Side-chain swaps in a minibinder against a Chitinophagaceae AraC effector-binding domain-containing protein

The target, an AraC effector-binding domain-containing protein from Chitinophagaceae, or possibly one domain of it: MNIKTYPPLTVLSSIHQTTIAELQKFGPVMAELYAEAGRKSFINGPLHWIYYGMDGNPDTVFTLEIAIPVRKAFLSSRFRVKELDFFKAITFPHEGPWEQLPGSHAQIMERLAENHIPVTNECREVFLNINFAEPEKNMTEIQIGVSPGKTQNRPNARKRLLPVYI

The starting design, a 70-residue minibinder: GMTLEEYAKELRKLLKEAQESDDPEPIVKEILKTAEELKDLAKKEGKYGAIAFGVNKLLALMEVYLAKRR

The site on the target combines aromatic and aliphatic residues, including L23, M30, W49, Y51, W98, F127 and F132, with the acidic E99, E125 and E136. The binder lays its third helix along this surface, while its first helix sits near target E99 and the stretch from F132 to E136. All structures and outcomes here come from a structure prediction model, not from binding experiments. Each candidate makes its swaps in the baseline, the best binder up to that point.

The first candidate carries L61F in helix 3, where the leucine touches target M30, W98 and F127. Predicted binding is improved, and this becomes the baseline. The phenylalanine keeps those partners and also reaches target L47, W49, I130 and F132, suggesting a hydrophobic pocket that leucine only partly fills.

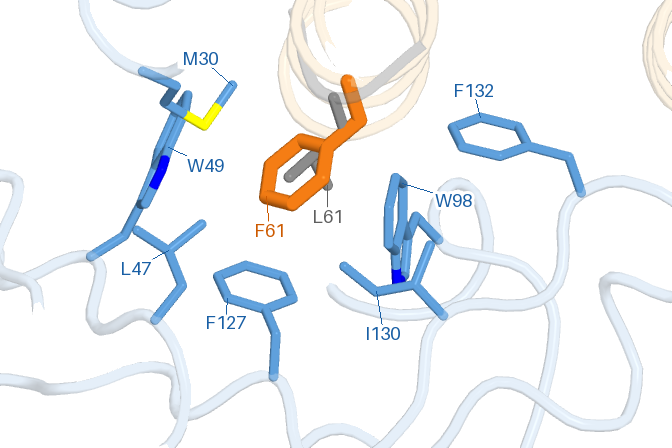
L61F, with the old side chain in gray, the new in orange, and target residues including W49, W98 and F127 in blue. The close-ups each come from a single predicted structure, whose polar contacts are dashed; the text follows the consensus of the predictions, so the two can differ.

Next come L58V and M62F in the same helix. Binder L58 only grazes target W98 and F132, and M62 rests against that F132. Predicted affinity increases, so both swaps are kept. The valine settles against target W98, while the new ring stays on F132. A closer fit to these aromatics is plausible, though neither swap can be credited separately.

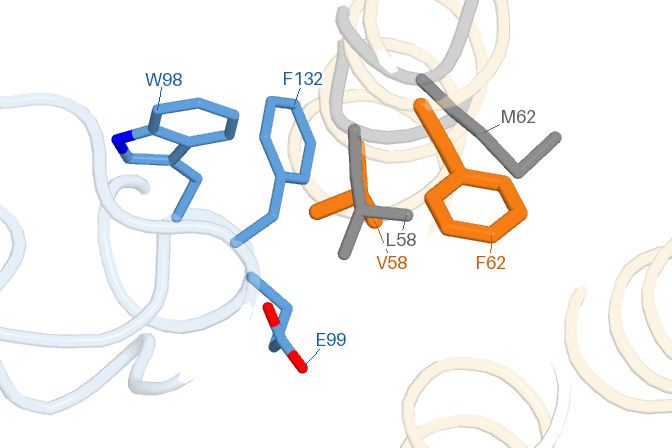
L58V and M62F with target W98, E99 and F132.

A8K and L15Y change helix 1 residues that have no consistent target contact in the baseline. The pair is predicted to improve binding and is carried forward. K8 forms a salt bridge with target E99, which binder R12 gives up, and Y15 meets target F132. The longer side chains seem to bridge a gap to the target, and either or both could account for the gain.

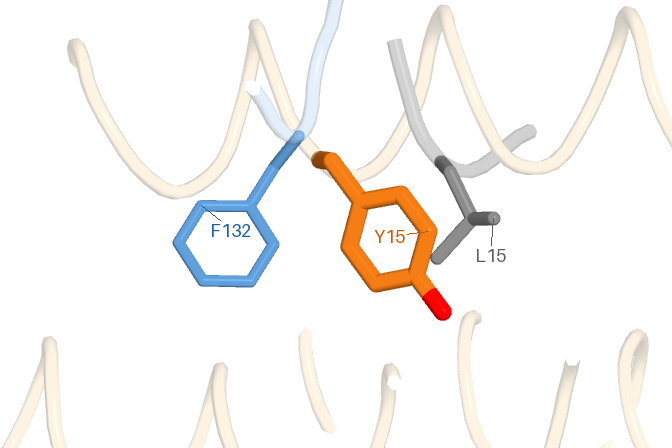
L15Y beside target F132.

R12M replaces a helix 1 arginine that now lies against target P135 and pairs with E136. Predicted binding is reduced. Methionine touches target P97 and P135 but cannot form a salt bridge. Binder K8 also loses target E99, and Y15 loses target F132, so the cost may come from both the missing charge and a disturbed helix 1.

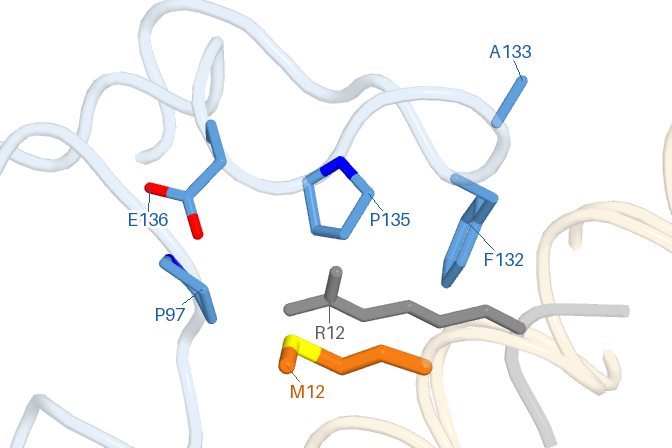
R12M with target P97, P135 and E136.

I51N and K57W are combined in helix 3. Binder I51 only brushes target E99, while K57 lies among target L23, W49, W98 and F127, hydrogen bonds to Y51 and pairs with E125. Predicted affinity decreases sharply, and the binder can no longer be placed with confidence. A bulky, neutral ring probably cannot replace the lysine's polar contacts, although I51N may contribute.

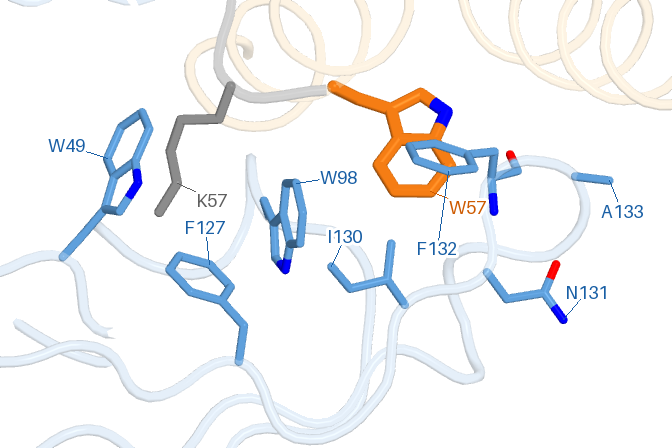
K57W laid onto the baseline pose, with target W49, W98, F127 and F132.

Another candidate joins K16Q, at a helix 1 lysine touching target A133, with F61I in the hydrophobic pocket. Together they are predicted to impair binding. Q16 keeps the lysine's partner, whereas I61 falls short of target I130 and F132. A less well filled pocket is one possible cause, but the loss of the charge at position 16 cannot be excluded.

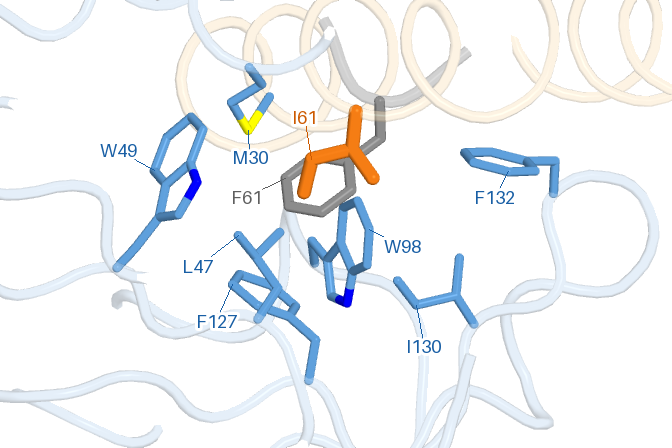
F61I among target M30, W49, W98, I130 and F132.

N56S and L59Q alter helix 3 residues that both touch target Q24. The asparagine also contacts target L23 and hydrogen bonds to the backbone of I20 and A21. Predicted binding is greatly reduced. Both new side chains keep their packing partners, but the backbone hydrogen bonds vanish and helix 1 contacts shift. Serine is probably too short to make those bonds, though its effect is not separated from that of L59Q.

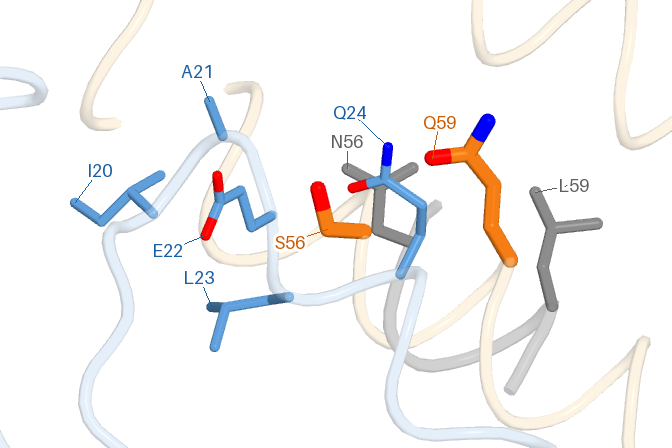
N56S and L59Q with target residues I20 through Q24.

E63Y replaces a helix 3 glutamate lying over target G27 and P28. Predicted binding is essentially unchanged, and the baseline stands. Tyrosine keeps those contacts and adds target A31, so covering more of this target helix appears to offer little.

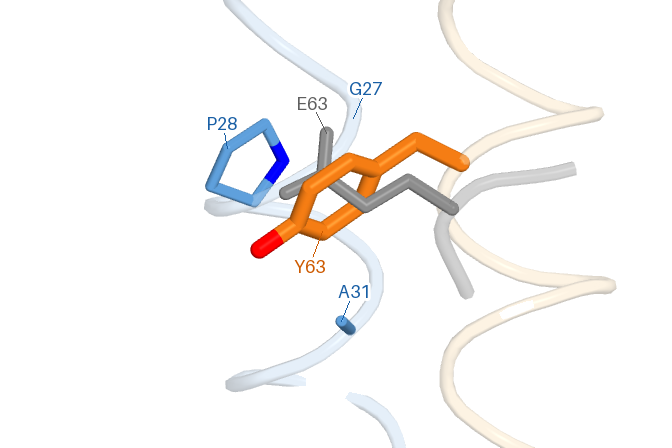
E63Y with target G27, P28 and A31.

I51K puts a positive charge where the isoleucine skims target E99. Predicted affinity decreases. The lysine makes the same marginal contact and forms no salt bridge, despite the nearby acid. The contacts do not explain the loss.

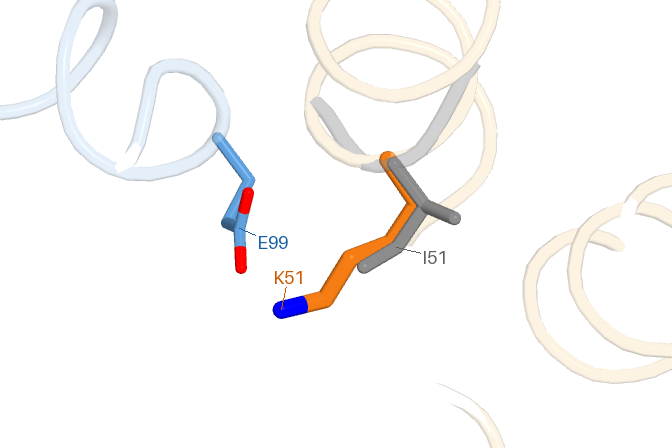
I51K near target E99.

R12H and E63S change the arginine next to target P135 and E136 and the glutamate over target G27 and P28. This candidate is predicted to bind more weakly. Histidine hydrogen bonds to target E99 and leaves E136 unpaired, while binder K8 and Y15 lose their partners. Serine scarcely reaches target G27. The resemblance to R12M points to position 12, but either swap may carry a cost.

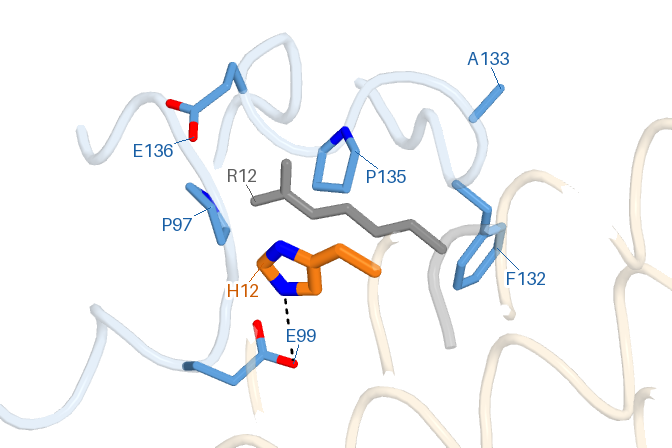
R12H with target P97, E99, P135 and E136.

Y15Q and F61Q exchange two binder rings for amides, one on target F132 and the other in the hydrophobic pocket. Predicted binding is reduced. Q15 stays on target F132 and adds a hydrogen bond to its backbone, but Q61 loses target M30, L47, W49 and F127. A polar group in that nonpolar pocket is the likelier cause, although the swaps are not tested apart.

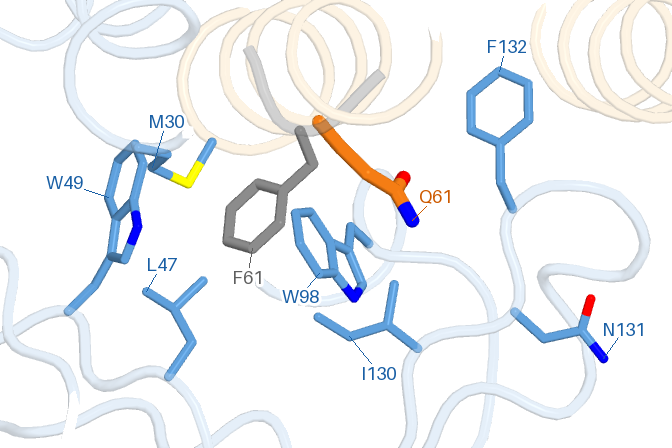
F61Q among target M30, L47, W49, W98 and F132.

K39R, at a helix 2 lysine just within reach of target Q24, comes with N56D, at the asparagine bonded to the backbone of target I20 and A21. Predicted affinity decreases steeply, and no reliable bound arrangement emerges. Aspartate has nearly the shape of asparagine but cannot donate hydrogen bonds to backbone carbonyls. That would fit the N56S candidate, though K39R may play a part.

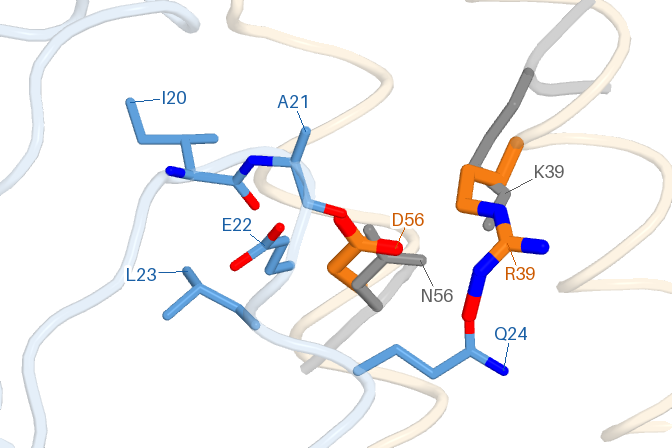
N56D and K39R with target residues I20 through Q24.

R12L and A52G replace the arginine paired with target E136 and a helix 3 alanine that lightly touches target I20. The combination is predicted to impair binding. Leucine keeps target P135 without the salt bridge, and binder K8 and Y15 again lose their contacts. Glycine remains at the margin of the interface. The missing arginine is a consistent explanation, and glycine could also loosen its helix.

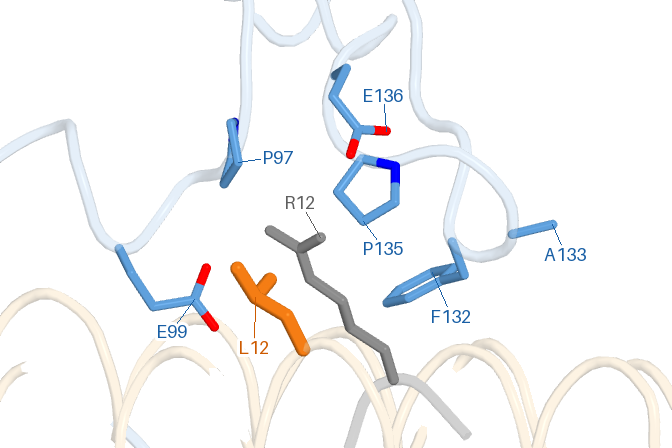
R12L with target E99, F132, P135 and E136.

V58Q changes the valine against target W98 and F132, alongside F61I in the adjoining pocket. Predicted affinity stays about level, and neither swap is adopted. Q58 keeps the valine's partners, and I61 this time retains target F132, losing only I130. Isoleucine thus seems tolerable in some settings: either Q58 compensates for it, or K16Q is behind much of the earlier loss.

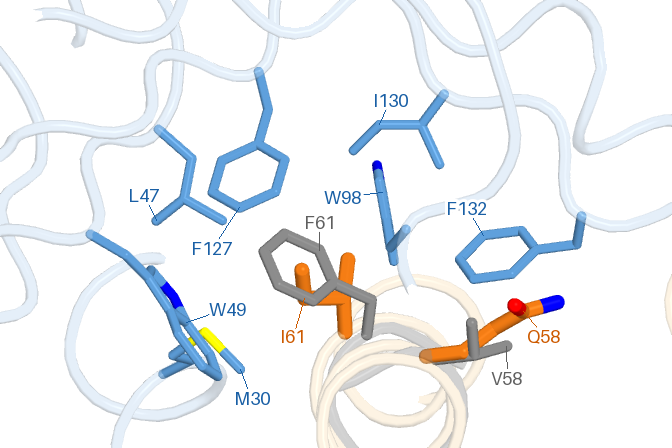
F61I and V58Q with target W49, W98, I130 and F132.

K57A shortens the lysine that runs past target W49, W98 and F127 to Y51 and E125. Predicted binding is severely reduced, with no dependable placement of the binder. This single swap isolates the lysine's importance. Alanine presumably gives up both the packing of the long chain and the polar bonds at its tip.

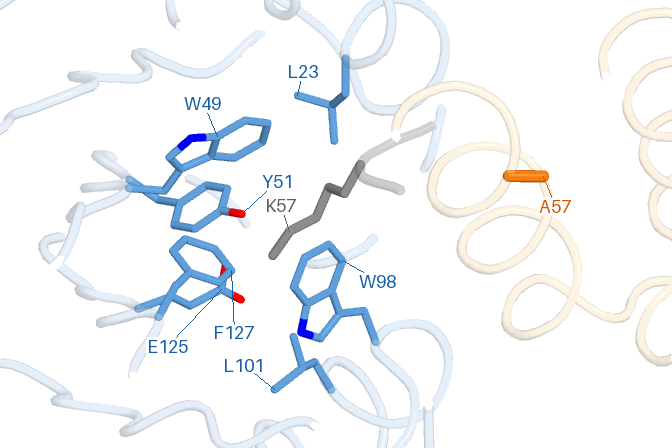
K57A laid onto the baseline pose, with target W49, Y51, E125 and F127.

E36N alters a helix 2 glutamate in glancing contact with target Q24. There is no appreciable change in predicted binding, so the baseline is retained. The asparagine has no persistent target partner, as suits a position that seems peripheral to the interface.

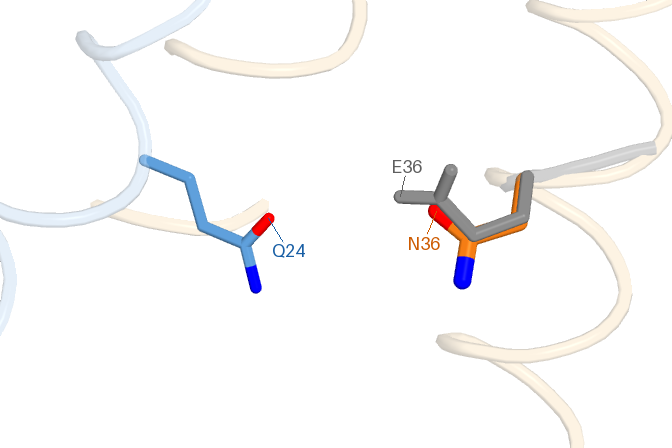
E36N near target Q24.

K57V puts a branched hydrophobic residue in place of the lysine bonded to target Y51 and E125. The swap is predicted to impair binding heavily, and the bound geometry is uncertain. Although much of the surrounding surface is nonpolar, valine fares like alanine and tryptophan, which suggests a need for a long, slender side chain with a positive end.

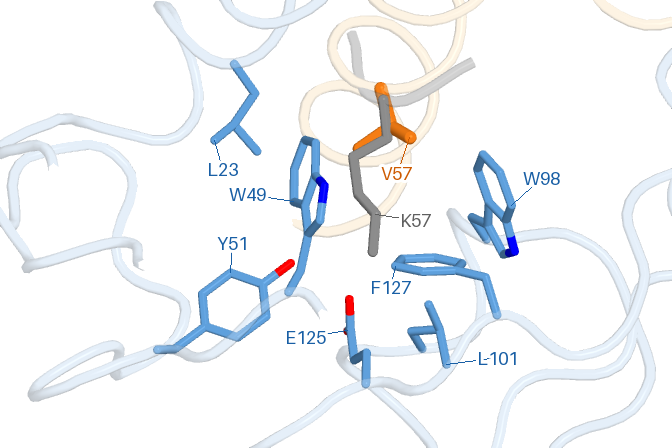
K57V laid onto the baseline pose, with target L23, Y51, W98 and E125.

Y15R and K68R replace the tyrosine on target F132 and a lysine near the end of helix 3 that touches target Y34. Predicted affinity decreases. R15 pairs with target E99 in place of binder K8, and R68 makes no lasting contact. The new salt bridge probably just substitutes for an existing one, while packing is lost at both swapped positions.

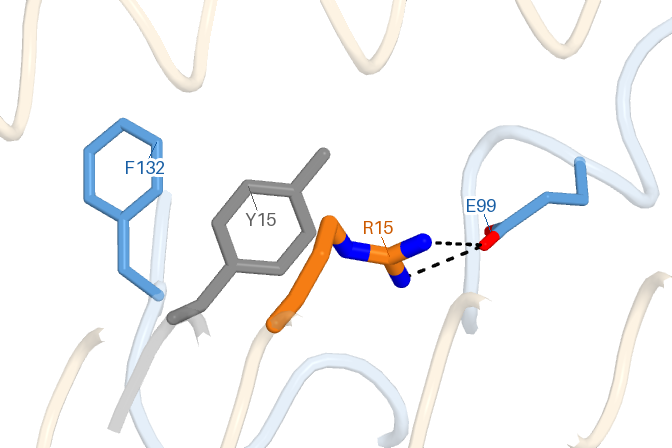
Y15R with target E99 and F132.

The best design overall is the third candidate, which carries A8K, L15Y, L58V, L61F and M62F. Its predicted binding is greatly improved over the start, and its interface is modelled with confidence.

Its sequence: GMTLEEYKKELRKLYKEAQESDDPEPIVKEILKTAEELKDLAKKEGKYGAIAFGVNKVLAFFEVYLAKRR

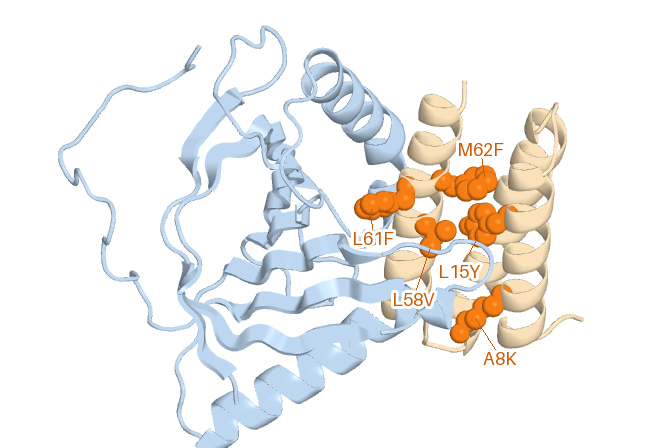
The final complex, with the target in pale blue, the binder in pale orange and side chains that differ from the start as orange spheres.

The predictions favor a binder anchored by helix 3, with specific polar contacts set among hydrophobic ones. The clearest preference is for lysine at binder position 57, reaching target Y51 and E125. Asparagine at 56, bonded to the backbone of target I20 and A21, also appears central, though that evidence comes from paired swaps. Position 61 favors a large hydrophobic side chain, with phenylalanine ahead of leucine in the pocket around target W49, W98 and F127. Binder V58 and F62 are favored as a pair against target W98 and F132. On helix 1, the preferred arrangement has arginine at 12 for target E136, together with lysine at 8 for target E99 and tyrosine at 15 for target F132.

The predictions argue against short or bulky neutral residues at binder position 57, against giving up the arginine at 12, and against lysine at 51. Less directly, they disfavor serine or aspartate at 56 and a polar residue at 61. Binder positions 36 and 63 accept asparagine and tyrosine respectively, but gain nothing in predicted affinity from them.